# Design review: a minibinder against PTS fructose transporter subunit IIA

The starting design was a 68-residue minibinder that laid two helices against its target, PTS fructose transporter subunit IIA from a Gammaproteobacteria bacterium. Nothing here was made or assayed; both structures and outcomes were computed.

Target sequence: MNQLEPTLDISRAHRFTGLMNKKKLFEKLAELLTLESGPSFHRVLDGLNAREKLGCTCIGKGVAIPHCKLSADTPVAAVMILDEPIKYGENDDNIVDIIFGLMVPVENCEQHLHLLSSIAKLCEQESWLDGLRCLKSDQEITAYLAATETSLGEFL

Starting binder: NDARRDRQWQEIFDALREIIASAREVERLERRDDGSPDASRALAAARERLRNLREVFRILMRNYAASQ

Predicted starting complex, target first:
């Protein structure tokens, strides 16, 4: 478990068509972040919403990092790529098509700091983001994330 | 401790936003660079700002990891 996320299941990176809005996005993300052994779907969804009320988690270049801190044994992450970008904030300029969703343990901060640092480094690179956007299948997306080298592998 | 760590976490996330915005500005200036002295100075200043923001982010991350 030393990929982009310690608990990233290779199947947790998905391309989506027809997500209509941020509410539907958060519901789907909460499903992806809900493990059988972890916090319930409703706890995850509530956590994501509570964090977002403190301020929009969009970061620019079409990317958002919705996240929540919950009592859990291990961090969970998911990657969502949207065929149709959605309005993510109150500003019309907050259009998002790439989501790095995180559920992080309240007690162990170091693992999610490394993950956040790795995501930040990748998101500085427009070419990397565009490469991710061009992938057509969940299998391709998963392989792309697994093959993203060097700095991610060191931090995961 | 939880309230302090929540504030520190938010600082880290805000610094991340600044880095991404700054990187976008550098890319914009690189595309528009016509070689003029004004364009060269603007690009150099933007690159320095990006370097400084990355350093701030690294410091914030270190401080958060070290906090109790």

Helix 1 supplied most of the interface. Its W9, F13, L16 and I20 covered a largely hydrophobic surface that included target I59, I65, H67, L116 and C123, while binder R17 hydrogen-bonded to the backbone of a target loop. Helix 2 rested F57, M61 and Y64 along target C109, L113 and S117, and binder R54 formed a salt bridge with target E124.

Each mutant was compared with its parent, the best design up to that point.

## L16T/M61F

L16T/M61F ranked worse than the parent. Binder L16 had lain against target L116 and A120, and binder M61 against target L113 and S117. The mutant could not be placed reliably, so lost hydrophobic coverage from threonine and crowding from phenylalanine were only possible explanations.

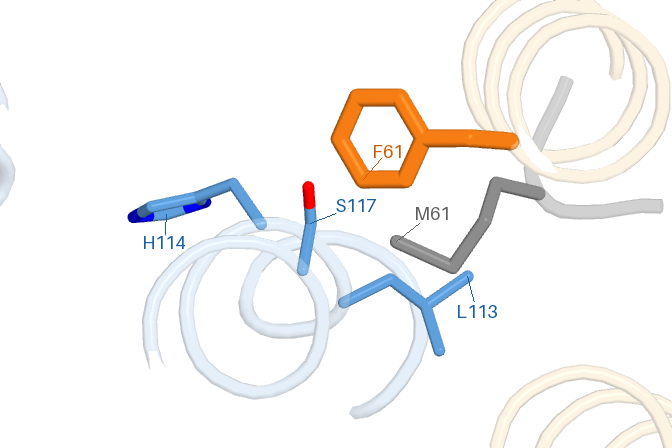
M61F near target L113, H114 and S117, with the old side chain gray, the new one orange and target residues blue. These views use one predicted model apiece and draw its polar contacts as dashes; the description keeps to bonds found in a majority of the models.

## L16G/R24L

L16G/R24L scored below the parent. In helix 1, glycine removed the side chain facing target L116 and A120, and leucine replaced an arginine lying against target K61. Glycine may also have loosened the helix, but the modelled complex was too uncertain to tell.

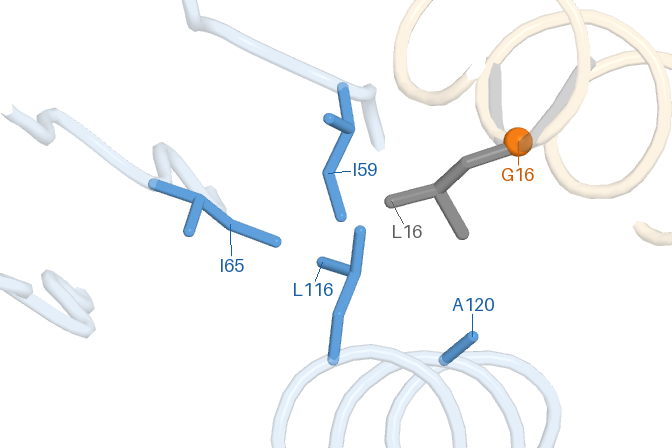
L16G, overlaid on the parent's pose, near target I59, I65, L116 and A120.

## I12M/L16N

The I12M/L16N pair was expected to hurt binding. Binder I12 had only grazed target L113 and L116, and no dependable pose emerged. Every mutant that lost L16 ranked lower, suggesting a need for a hydrophobic side chain there, although each carried a second replacement.

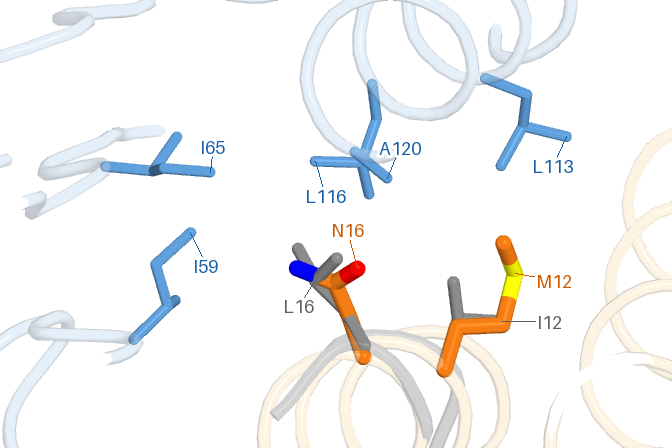
L16N and I12M, overlaid on the parent's pose, near target I59, L113 and L116.

## R17L/I20L

R17L/I20L ranked lower than the parent. Leucine could not reproduce the hydrogen bonds from binder R17 to the backbone of target C56 and C58. At position 20, it changed the branching beside target I59, C123 and E124. The mutant's placement was uncertain, and either replacement could have been responsible.

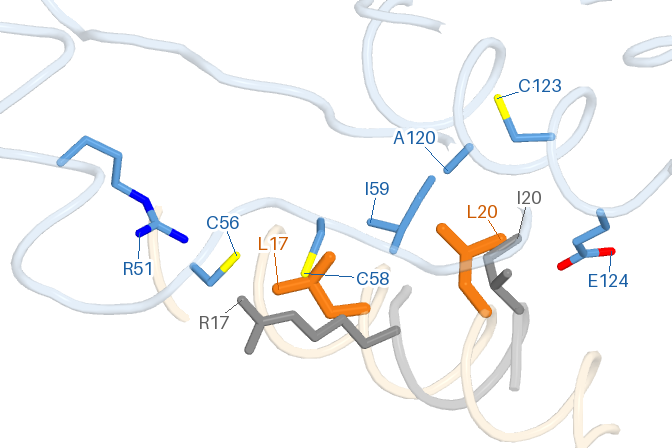
I20L and R17L near target C56, C58, I59, C123 and E124.

## W9D/R24F

W9D/R24F ranked far better and became the parent. Binder W9 had covered target H67, H112, L113 and L116. Aspartate gave up that packing but still hydrogen-bonded to H67 and added a salt bridge with target R51. Farther along helix 1, F24 kept arginine's contact with target K61 and also reached E126 and L129.

Binder F13 gained contact with target L116, while binder D6 and E27 lost their salt bridges to target K69 and K61. Charge pairing at position 9 and broader nonpolar contact at 24 plausibly outweighed the losses, though neither was isolated.

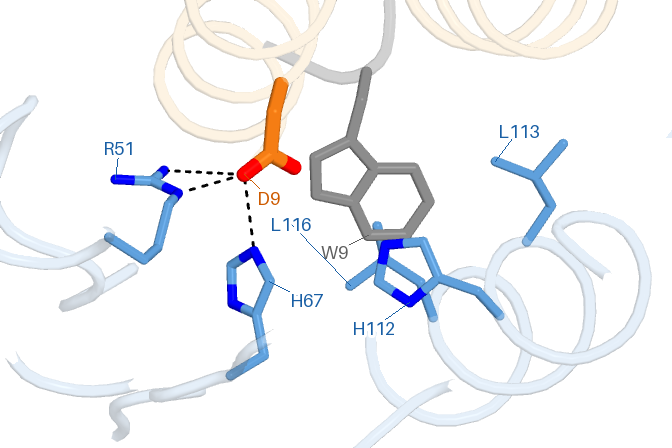
W9D among target R51, H67, H112, L113 and L116.

## F13L/A23F

F13L/A23F scored far below the new parent. Binder F13 had nestled among target T57, I59, I65, H67 and L116, and binder A23 had sat against target E124. No trustworthy pose resulted; leucine may have underfilled the first site, or phenylalanine overfilled the second.

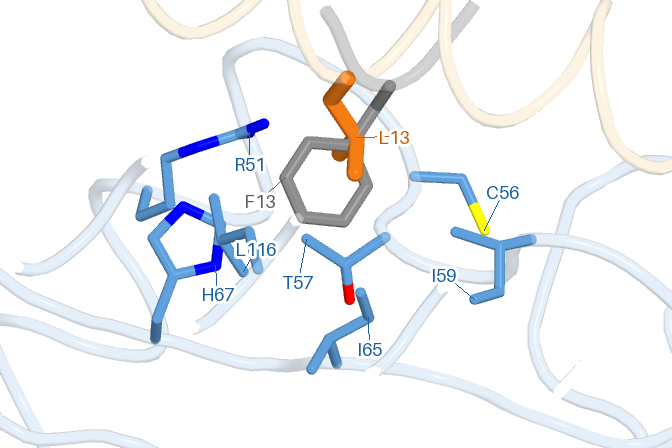
F13L among target T57, I59, I65, H67 and L116.

## D6W/I20W

With D6W/I20W, the design was predicted to bind far worse. In helix 1, D6 had touched target L54, and I20 had fitted against target K61, C123 and E124. Tryptophan may have been too bulky at either site, but the new contacts could not be established.

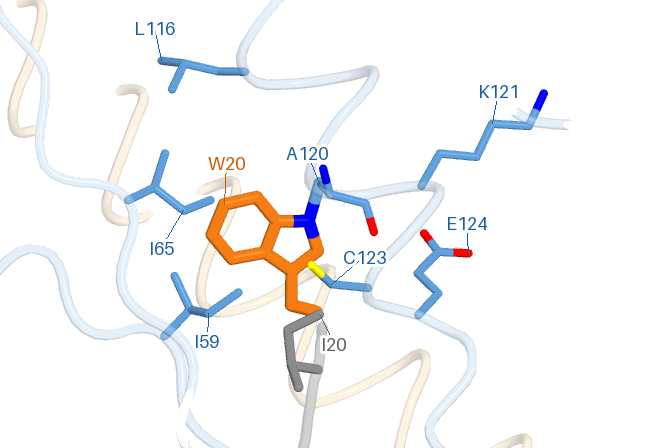
I20W near target I59, A120, C123 and E124.

## R17T/R58K

R17T/R58K ranked worse. Threonine only brushed target C58 and I59, losing arginine's hydrogen bonds to the target backbone at C56 and C58. Binder position 58, on helix 2, made no steady contact before or after, so the lost reach of R17 was the likelier cause.

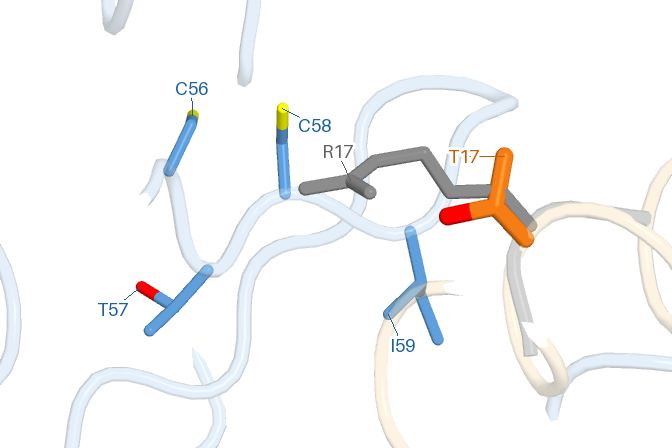
R17T beside target C56, T57, C58 and I59.

## D9T/M61S

D9T/M61S ranked far lower than the parent. Neutral threonine lost the salt bridge to target R51 and the hydrogen bond to H67, and binder Q10 also lost its hydrogen bond to R51. On helix 2, serine scarcely reached target L113, where methionine had rested. Both polar and hydrophobic losses may have contributed.

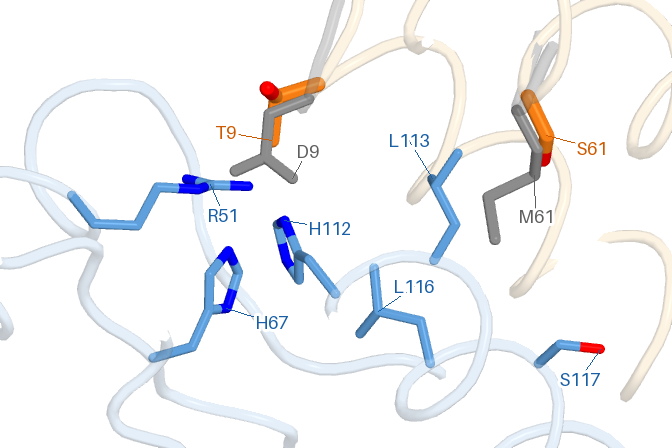
D9T and M61S near target R51, H67, L113 and S117.

## F13L/I20W

Predicted binding was far worse for F13L/I20W. The pair shrank the helix 1 side chain facing target I65 and H67 and enlarged the one facing target C123, leaving no credible pose. Both replacements had appeared in other poorly ranked mutants, which suggested that size mattered at these central sites.

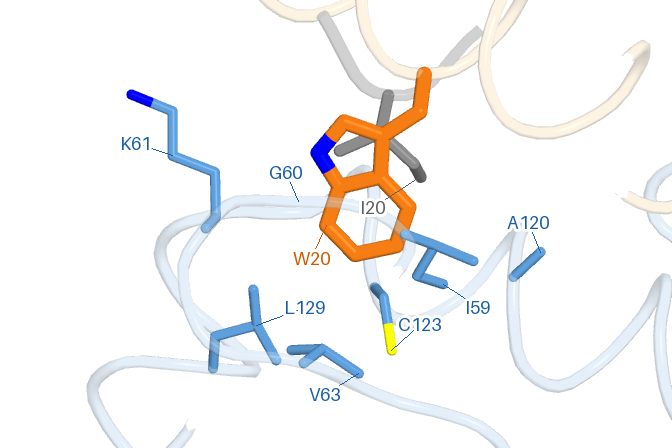
I20W near target I59, K61, C123 and L129.

## R54K/Q68W

R54K/Q68W ranked about level with the parent and was not kept. Lysine preserved the salt bridge to target E124, consistent with either positive side chain serving there. At the binder's C-terminus, tryptophan added target V106 to glutamine's contact with target C109, without evident net benefit.

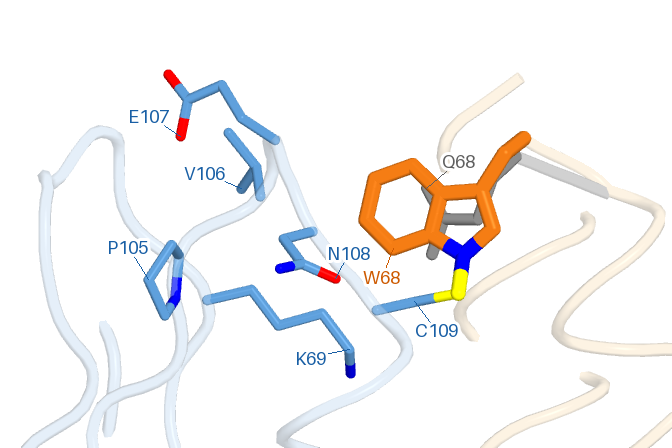
Q68W near target V106, E107 and C109.

## F13W/E27D

F13W/E27D scored far below the parent. Its placement was unreliable, but the larger ring may not have fitted phenylalanine's site among target I59, I65 and H67. Aspartate at binder position 27 retained a negative charge that had sat close to target E126.

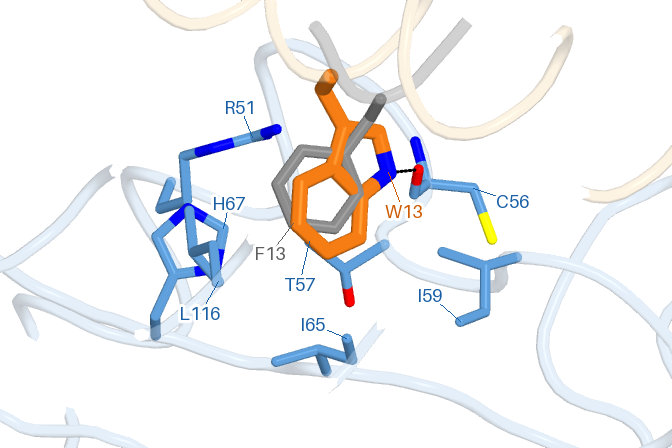
F13W among target T57, I59, I65, H67 and L116.

## E27Y/R54Y

E27Y/R54Y was expected to hurt binding severely. The tyrosines removed a like charge near target E126, but also the positive partner of target E124. Losing that salt bridge or adding bulk could have explained the result, though no firm pose supported either reading.

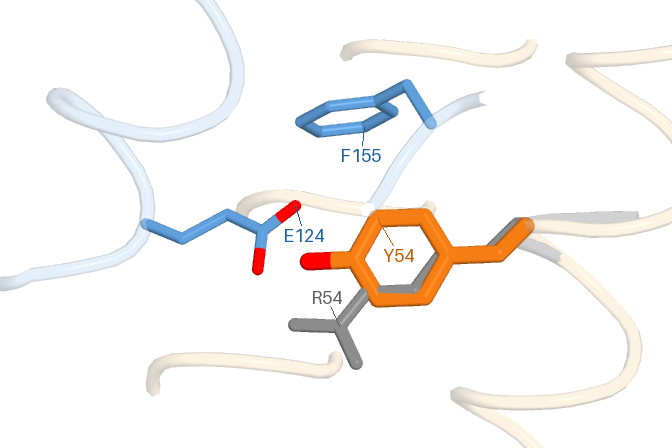
R54Y, overlaid on the parent's pose, near target E124 and F155.

## Q10L/A65L

Q10L/A65L ranked higher, and both replacements were carried forward. In helix 1, leucine traded glutamine's hydrogen bond to target R51 and contact with G55 for packing against target L54. In helix 2, alanine had hardly reached the target, whereas L65 met target C109, E110 and L113. Added nonpolar contact at either site probably helped.

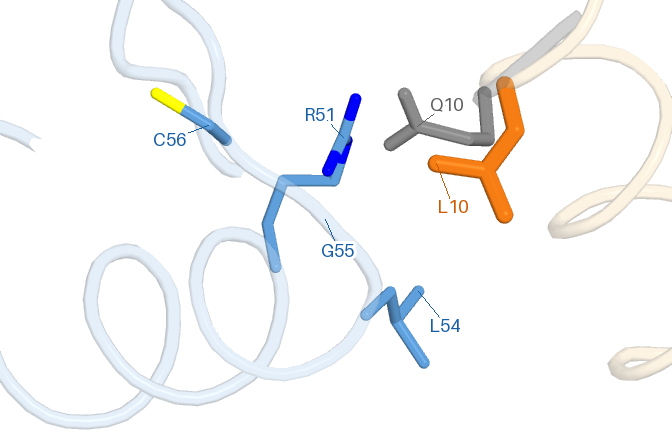
Q10L beside target R51, L54, G55 and C56.

## R54N/Q68I

R54N/Q68I scored below the updated parent. Short, neutral asparagine lost the salt bridge to target E124, while the terminal isoleucine touched target C109 just as glutamine had. The contrast with the earlier lysine pointed to the value of positive charge at binder position 54.

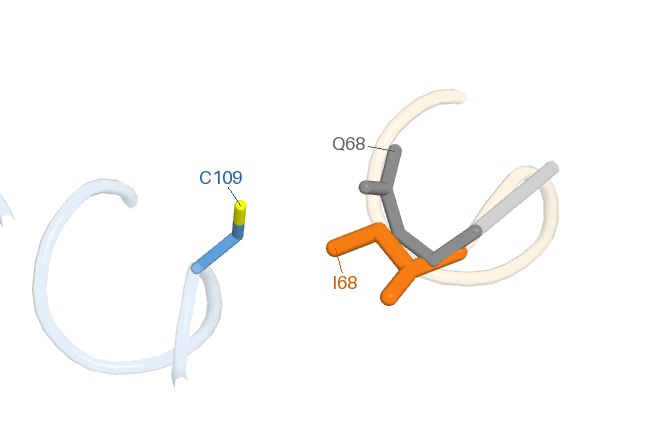
Q68I beside target C109.

## R5Y/L10F

The helix 1 pair R5Y/L10F ranked far worse. Binder position 5 stayed marginal to the interface, and phenylalanine added target G55 to leucine's contact with target L54. Despite some new packing elsewhere, binder D9 lost a salt bridge the parent made with target K69, binder I20 left target K61, and binder R54 approached the like-charged target K121. The larger ring may have shifted the binder unfavorably.

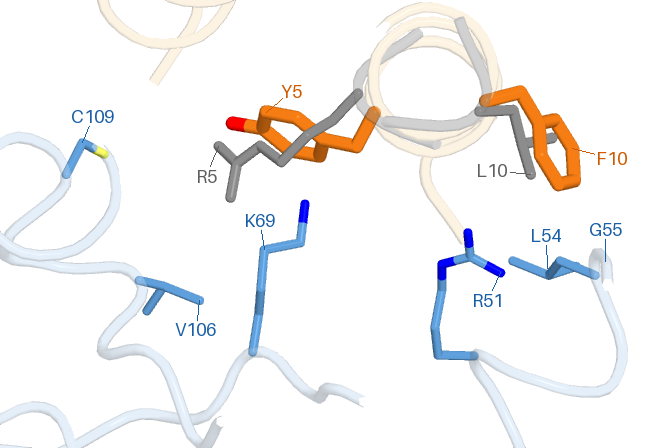
L10F and R5Y near target R51, L54, G55 and K69.

## E27S/L65R

E27S/L65R scored above the parent and replaced it. Serine gave up a hydrogen bond to the backbone of target E126 but removed the negative charge beside it. Arginine left target C109, stayed against E110 and L113, and formed a salt bridge with E110. Binder Q68 also gained a hydrogen bond to the backbone of target E107. Both replacements appeared to suit acidic surroundings, and their effects could not be separated.

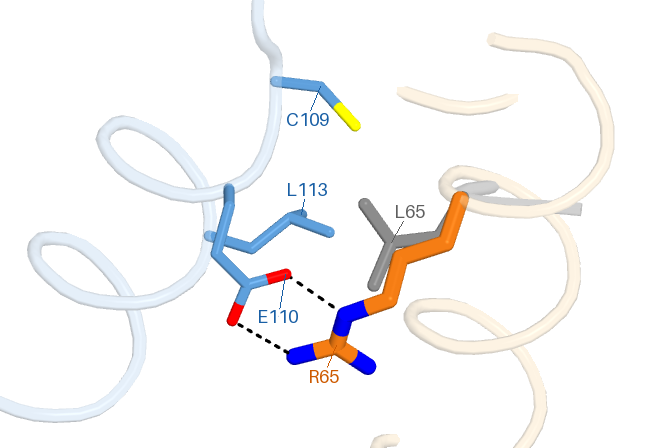
L65R beside target C109, E110 and L113.

## I20V/R54F

I20V/R54F was predicted to bind worse than that parent. Valine met target I59, G60 and K61 but lost isoleucine's contacts with target C123 and E124. Phenylalanine lay against target A120, K121 and E124, yet the new packing apparently did not offset the missing salt bridge and the smaller side chain at position 20.

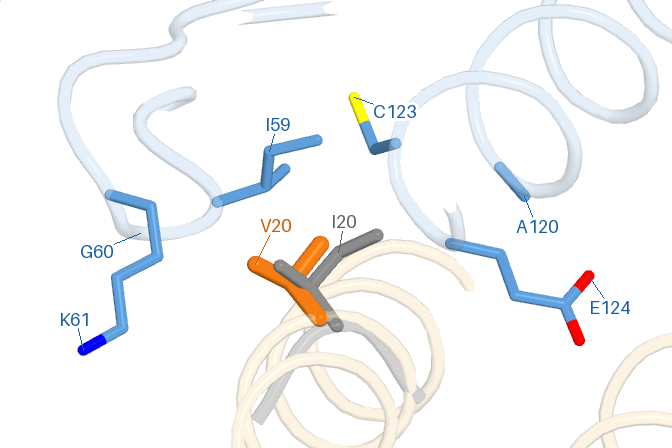
I20V near target I59, G60, K61, C123 and E124.

## W9D/Q10L/R24F/E27S/A65R

The best design overall carried W9D/Q10L/R24F/E27S/A65R. It ranked far better than the starting design, and its interface was predicted with confidence.

Final binder: NDARRDRQDLEIFDALREIIASAFEVSRLERRDDGSPDASRALAAARERLRNLREVFRILMRNYRASQ

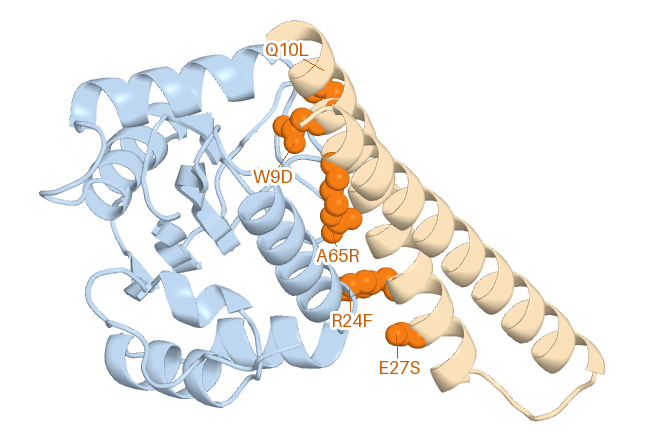
The whole final complex, with the target pale blue, the binder pale orange and side chains that differ from the start as orange spheres.

The predictions favored a hydrophobic center on binder helix 1: phenylalanine at 13 among target I59, I65 and H67, leucine at 16, and isoleucine at 20 against target C123. Beside it, they favored the long reach of binder R17 to the target's loop backbone. Binder L10 and F24 extended the nonpolar face to target L54 and L129, and M61 on helix 2 covered target L113.

Around that center, higher-ranked designs matched the target's charges. They had aspartate at binder position 9 for target R51 and K69, arginine or lysine at 54 for target E124, arginine at 65 for target E110, and a small neutral residue at 27 beside target E126.

The predictions argued against small or polar residues at binder position 16, resizing 13 or 20, shortening 17, neutralizing 54, and possibly threonine at 9 or an aromatic ring at 10. Because all replacements came in pairs, these single-position preferences remained inferences.